User: The target is a polyubiquitin-like protein from Protostomia, possibly one domain of it.

Target sequence: MNIFIFFTLVLLITKNADSMQIFVESQTGEIITLQVHPADTIESVKQQIQNEKGIPADQQKMIHRGYPLEDSLTLVDYNIKEESTLYLKN

Starting minibinder: MLSKEELIDEFFRAFFEAKERLRAQGEAGREAERRLIEELREFLRALNAGASREEVARFLERVKAFLQ

Predicted structure:
């Protein structure tokens, strides 16, 4: 493997190093596993769910620790970390 | 006297009501909506730091001001 290809691969791996796995539990009990970044907004998480499950993002009510989440804030604003579970009410 | 958890519930109800009213104003409400969202960010920071019932009550009064 030449040094240029190796450096390109290391750069790609480093770019993804901050992603994390979270869970979203639907009202039916289905668990949706998402790969997200701590800087992602709640709105972007809703869009990811819409893309995967077809639930319109504007119909999603996302709950964490018993409280609804604001679309414009980030996962880090809510202190949502690796392996956290969010609840989806739709 | 409301419990801390009841005050937190009131905060979120007031917050989303205020947001709805400000978004209905279009551009005229945009600066106020920005300030409202900052209040939520500060509230979340305070909760994560172990905010007291009295601190939560002060946040609630500030967010209610957006409904006036």
């Amino acid at each position: 493997m030449n040094i240029f290809i190796f450096f390109t691969l290391v750069l790609l791996i480093t770019k993804n190093a901050d992603s994390m796995q979270i869970f979203v539990e639907s009202q039916t009990g289905e668990i949706i596993t998402l790969q997200v970044h701590p800087a992602d907004t709640i709105e972007s998480v809703k869009q990811q769910i819409q893309n995967e499950k077809g639930i319109p993002a504007d119909q999603q009510k996302m709950i964490h620790r018993g409280y609804p989440l604001e679309d414009s804030l980030t996962l880090v604003d809510y202190n949502i970390k690796e392996e956290s579970t969010l609840y989806l009410k739709n | 006297m409301l419990s801390k958890e009841e005050l937190i519930d009131e905060f979120f109800r007031a917050f989303f009501e205020a947001k709805e009213r400000l978004r209905a104003q279009g551009e005229a409400g945009r600066e106020a909506e920005r300030r409202l969202i900052e209040e939520l960010r500060e509230f979340l920071r305070a909760l994560n730091a172990g905010a007291s019932r009295e601190e939560v009550a002060r946040f609630l009064e500030r967010v209610k001001a957006f409904l006036q």

Reply: All the structures and binding effects discussed here come from computation rather than measurement.

User: What happens with Phe12Tyr and Lys19Asp together in the binder?

Reply: The pair is predicted to bind about as well as the starting design, which is retained. In the first helix, Tyr12 rests against the target's Tyr67 just as Phe12 does. Lys19 forms a salt bridge with the target's Glu70, whereas Asp19 puts a like charge beside it. That looks unfavorable, so the contacts don't explain the even result.

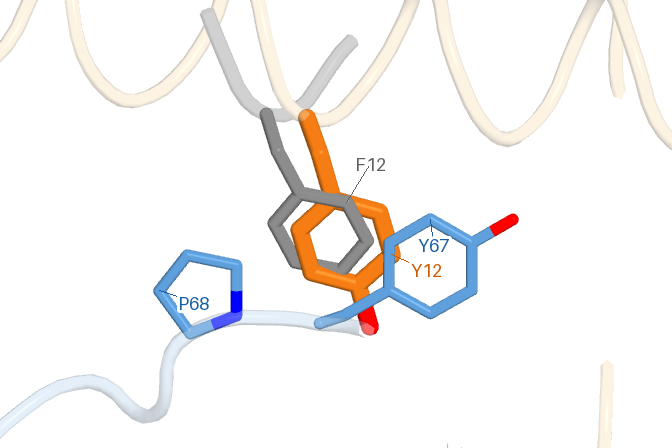
Phe12Tyr near the target's Tyr67 and Pro68, with the old side chain gray, the new one orange and target residues blue. Throughout, dashed lines are the polar contacts of just the one model drawn; the discussion ignores those that don't recur across predictions.

User: What about Ile8Tyr?

Reply: It is predicted to bind better and becomes the best design so far. Ile8, in the first helix, touches only the target's Tyr67, while the larger tyrosine also reaches Arg65, probably covering more of that loop. Elsewhere, the binder's Phe16 gains contact with Tyr67, Leu44 meets the target's Asp77, and Asn48 hydrogen bonds to the Asp77 backbone.

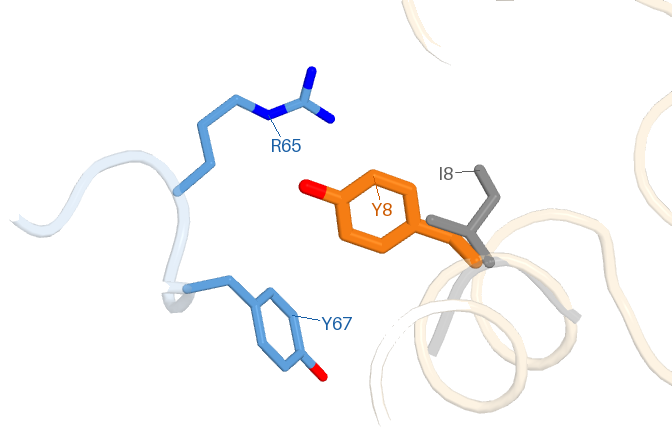
Ile8Tyr beside the target's Arg65 and Tyr67, with the old binder laid onto the new pose.

User: The next step combines Phe15Tyr and Glu42Arg. How does it fare?

Reply: This design is predicted to bind better, so both mutations carry forward. Tyr15 keeps phenylalanine's contact with the target's Glu70 and adds a hydrogen bond, a natural pairing of hydroxyl and carboxylate. Position 42, in the second helix, has no lasting target contact as either residue. The hydrogen bond is a plausible cause, but this step cannot separate the mutations.

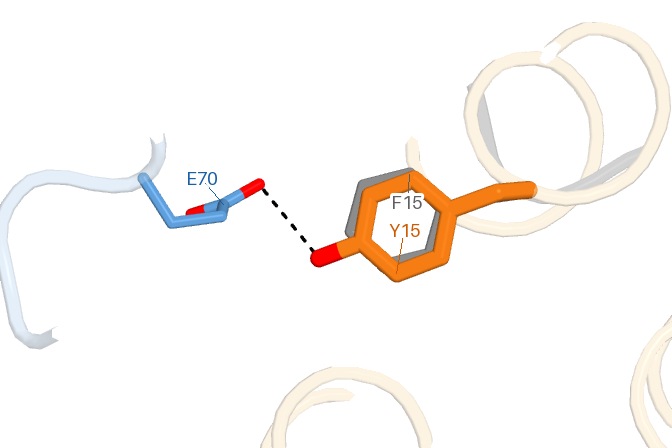
Phe15Tyr beside the target's Glu70.

User: And Ile37Asn with Leu44Trp?

Reply: Together they are predicted to bind far worse, and neither is kept. In the second helix, Ile37 lies against the target's Glu70 and Leu73, and Leu44 against Asp77 and Tyr78. The variant has no reliable modelled placement, so its contacts are unknown. Lost hydrophobic contact at 37, crowding at 44, or both could be responsible.

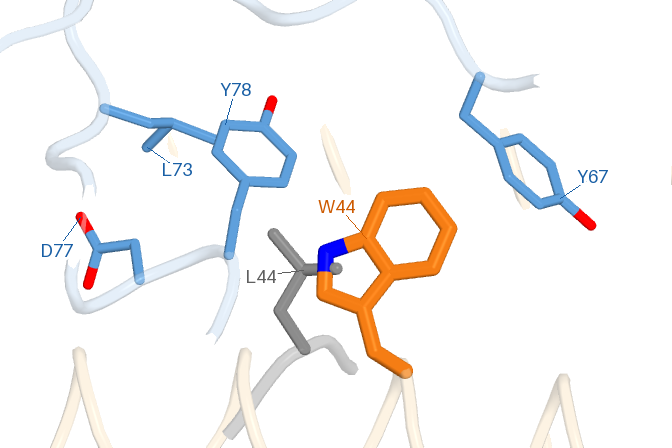
Leu44Trp with the target's Tyr67, Leu73, Asp77 and Tyr78.

User: What do Tyr8Ile and Tyr15Phe do together?

Reply: This double reversal is predicted to bind worse, so both tyrosines stay. Ile8 keeps the target's Tyr67 but loses Arg65, and Phe15 only grazes Glu70, with no hydrogen bond. The binder's Phe16 also loses Tyr67, while its Leu44 and Arg45 lose Asp77. The result supports the tyrosines as a pair without showing each one's share.

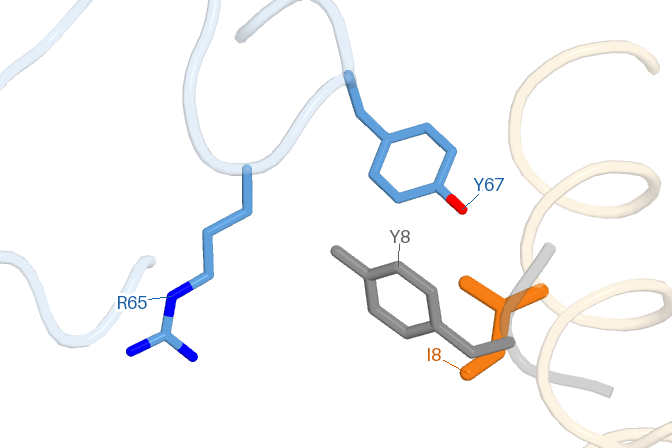
Tyr8Ile beside the target's Arg65 and Tyr67.

User: How about Arg41His and Arg45Phe?

Reply: The variant is predicted to bind much worse and is set aside. Both arginines, in the second helix, form salt bridges with the target's Asp77. His41 still touches Leu73 and hydrogen bonds to Asp77, but Phe45 makes no steady contact, and the binder's Ile37 loses Glu70 and Leu73. Removing both positive charges beside Asp77 probably matters, though neither mutation is tested alone.

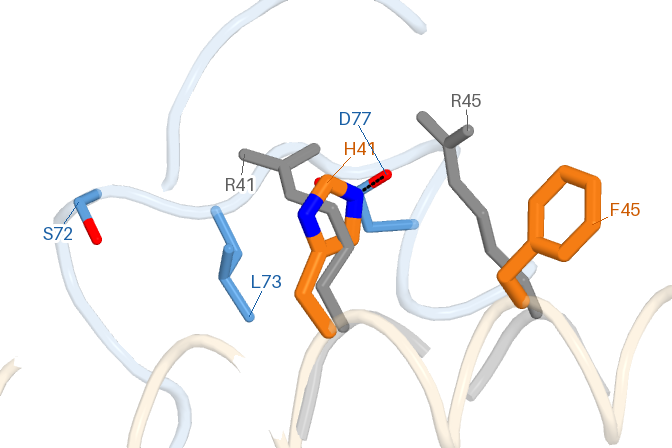
Arg41His and Arg45Phe near the target's Ser72, Leu73 and Asp77.

User: What does Ile37Arg do?

Reply: It is predicted to bind far worse, so Ile37 remains. Arginine gives up isoleucine's contacts with the target's Glu70 and Leu73 for a hydrogen bond to Ser72. A long, charged side chain seems a poor substitute for a compact hydrophobic one next to Leu73.

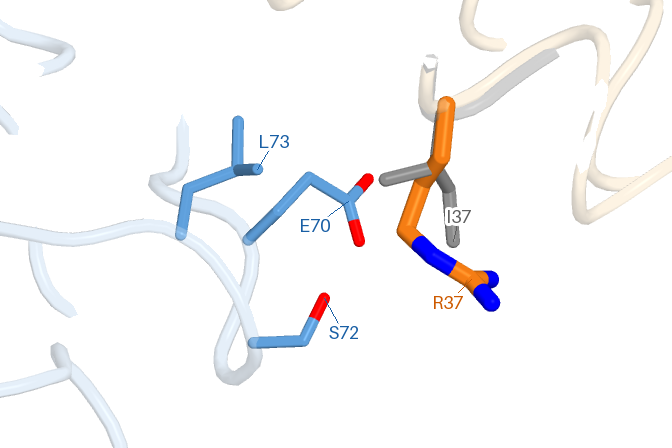
Ile37Arg with the target's Glu70, Ser72 and Leu73.

User: And Leu44Ile?

Reply: This one is also predicted to bind much worse, and it is dropped. Ile44 still touches the target's Tyr78 but loses Asp77, and the binder's Tyr8 loses the target's Arg65. Isoleucine matches leucine in size but branches closer to the backbone, which suggests that shape matters here.

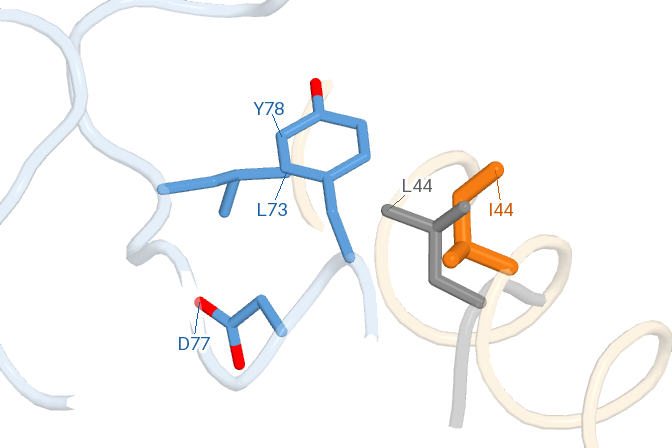
Leu44Ile with the target's Leu73, Asp77 and Tyr78.

User: What about Ala65Arg in the binder?

Reply: Predicted binding is essentially unchanged, and alanine stays. This position in the third helix has no steady target contact with either side chain. The salt bridge from the binder's Arg45 to the target's Asp77 disappears without apparent cost, hinting that it is dispensable.

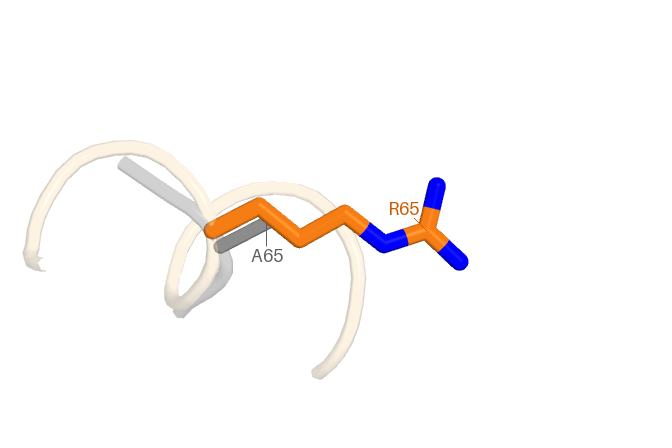
Ala65Arg, with no target residue close enough to be drawn.

User: How does Phe12Asp fare?

Reply: The design is predicted to bind far worse and is discarded. Phe12 sits against the ring of the target's Tyr67, while the aspartate variant cannot be placed on the target with confidence. Since tyrosine appears tolerated here in the first step, the likely problem is replacing an aromatic ring with a small, charged group.

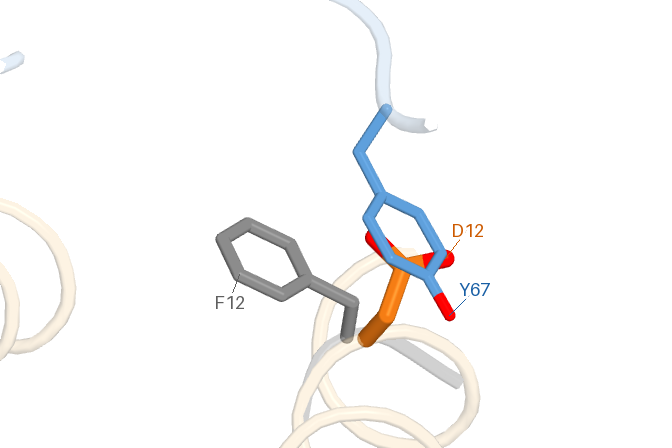
Phe12Asp near the target's Tyr67, with the variant laid onto the earlier design's pose.

User: And Tyr15Leu?

Reply: With leucine, the design is predicted to bind worse, so Tyr15 is retained. Both the hydrogen bond and the close contact with the target's Glu70 vanish, and the binder's Lys19 and Leu40 no longer nestle against that residue. Tyrosine's reach and hydroxyl appear to help organize this patch.

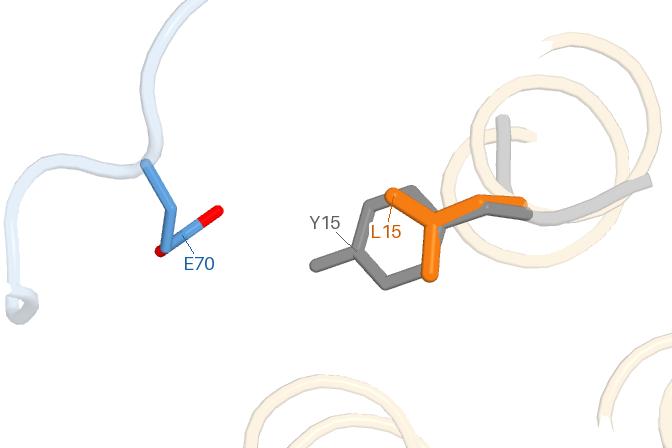
Tyr15Leu beside the target's Glu70.

User: What happens with Leu44Phe?

Reply: It is predicted to bind much worse than the best design so far, which stands. Phe44 keeps the target's Tyr78 and reaches Arg65 but loses Asp77. Meanwhile, the binder's Tyr8 loses the target's Arg65, and Ile37 loses Glu70. The ring may disturb a fit that suits leucine.

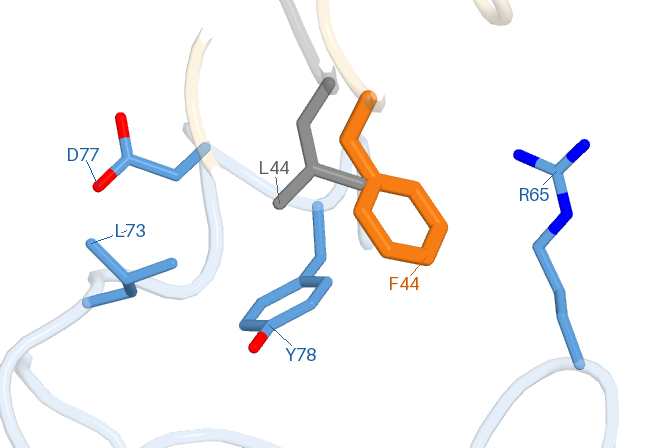
Leu44Phe with the target's Arg65, Leu73, Asp77 and Tyr78.

User: What about Phe16Tyr?

Reply: That mutation is predicted to bind worse and is not kept. Phe16, in the first helix, touches the target's Tyr67 and Pro68. Tyr16 keeps Pro68 and hydrogen bonds to its backbone, but loses Tyr67. Accommodating the hydroxyl may shift the ring, costing more than the bond returns.

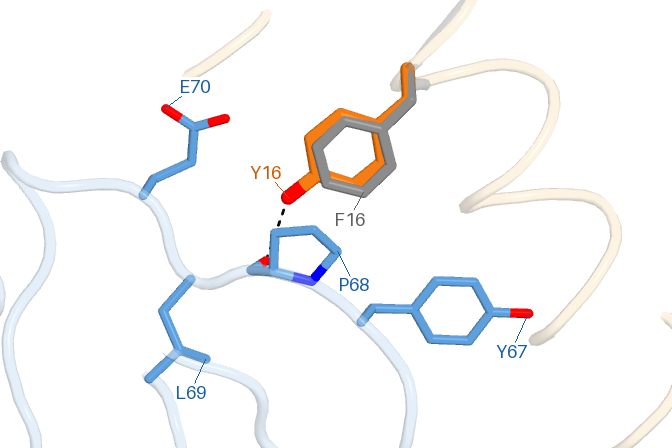
Phe16Tyr with the target's Tyr67, Pro68, Leu69 and Glu70.

User: And Asn48Thr?

Reply: The threonine version is predicted to bind better and is now the best design so far. Asn48, in the second helix, touches and hydrogen bonds to the target's Asn79 at this stage. Thr48 keeps the contact without the bond, and the binder's Ile37 loses Glu70. These contacts don't account for the gain.

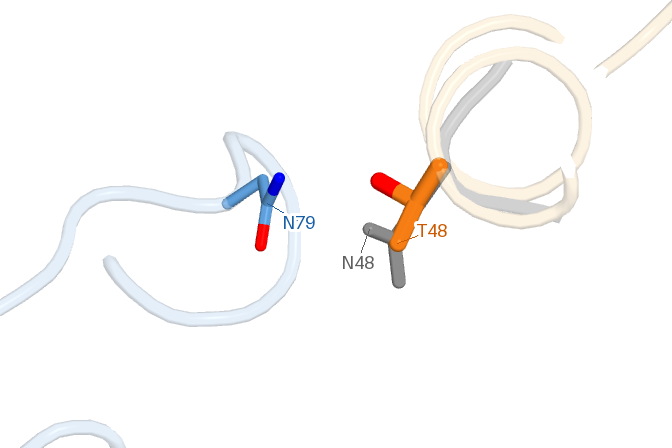
Asn48Thr beside the target's Asn79.

User: What does Asp9Met do?

Reply: It is predicted to bind far worse, so Asp9 stays. This first-helix aspartate hydrogen bonds to the target's Tyr67, whereas methionine hardly brushes it. A carboxylate is a good acceptor for a tyrosine hydroxyl, and losing that pairing is the likely cost.

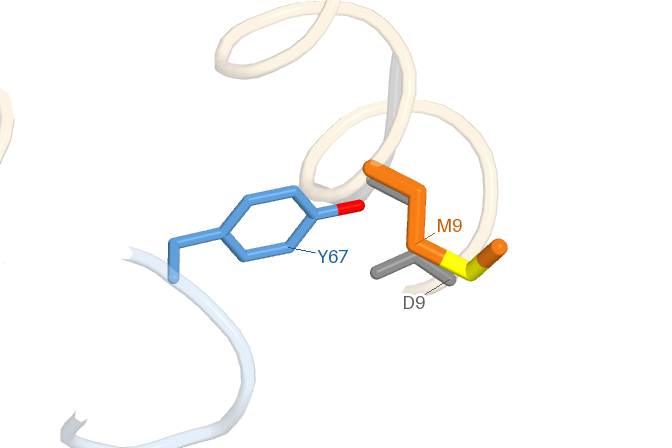
Asp9Met beside the target's Tyr67.

User: How about Thr48Ile?

Reply: With isoleucine the design is predicted to bind worse, and threonine remains. Both touch the target's Asn79, so the contacts offer no clear explanation. A small polar side chain may suit this polar neighbor better than a larger hydrophobic one.

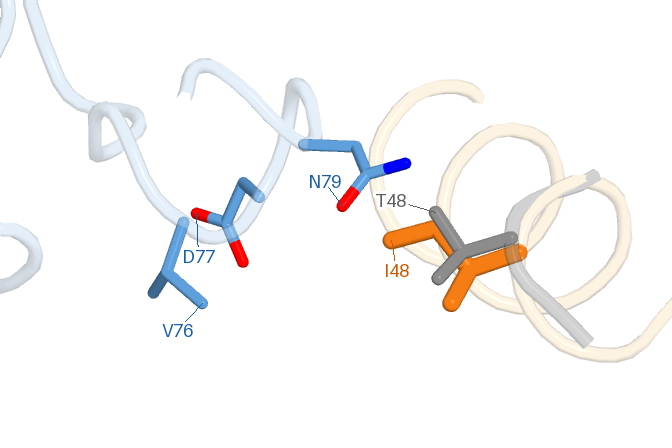
Thr48Ile with the target's Val76, Asp77 and Asn79.

User: And Leu44Tyr?

Reply: This variant is predicted to bind far worse and is left behind. Tyr44 touches the target's Tyr78 but not Asp77. The binder's Ile37 regains Glu70, but Tyr8 loses its contact and backbone hydrogen bond with the target's Arg65. Isoleucine and phenylalanine at 44 also cost the Asp77 and Tyr8–Arg65 contacts, suggesting that leucine's shape lets both helices sit properly.

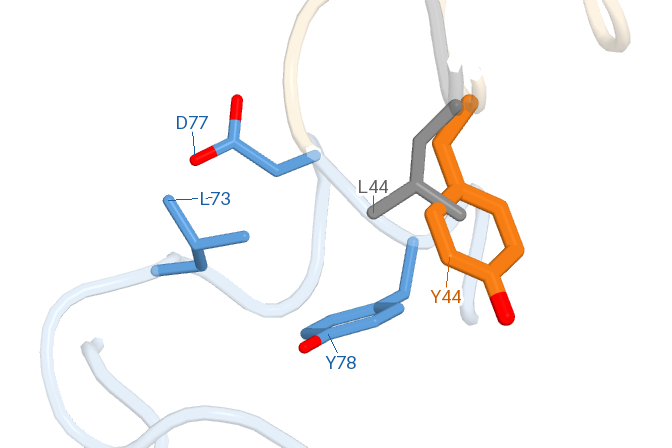
Leu44Tyr with the target's Leu73, Asp77 and Tyr78.

User: Which design is best overall, and what does this target want?

Reply: The best carries Ile8Tyr, Phe15Tyr, Glu42Arg and Asn48Thr. It is predicted to bind far better than the start, with a confidently modelled interface.

Final sequence: MLSKEELYDEFFRAYFEAKERLRAQGEAGREAERRLIEELRRFLRALTAGASREEVARFLERVKAFLQ

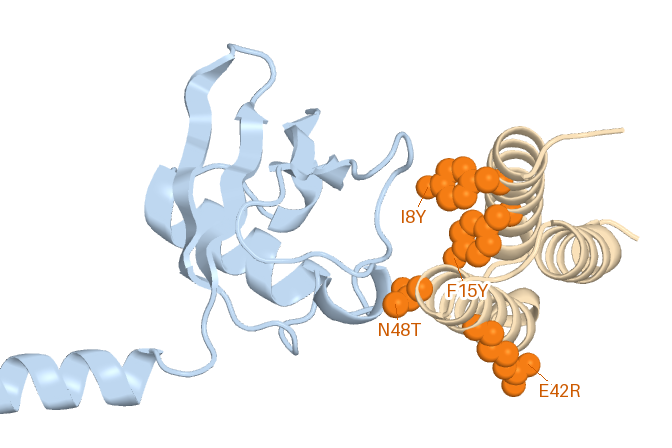
The final complex, with the target pale blue, the binder pale orange and side chains that differ from the start as orange spheres.

On the binder's first helix, the predictions favor rings at 8, 12 and 16 around the target's Tyr67, with Asp9 as its hydrogen bond partner. Tyrosine at 8 also reaches the target's Arg65, and phenylalanine at 16 covers Pro68. The target's Glu70 is met by Tyr15's hydroxyl and by Lys19, although the need for that lysine's charge is unproven.

On the second helix, they favor hydrophobic Ile37 against the target's Leu73, alongside the untested Leu40, and specifically leucine at 44 against Asp77 and Tyr78. Arg41 and Arg45 supply positive charge near Asp77, with Arg45's salt bridge possibly optional, and a small threonine at 48 suits the target's Asn79.

The predictions argue against aspartate at 12, arginine at 37, isoleucine or rings at 44, removing both arginines near Asp77, and hydrophobic replacements for Asp9, Tyr15 or Thr48. They also disfavor trading a snug contact for a new hydrogen bond, as at 16 and 37.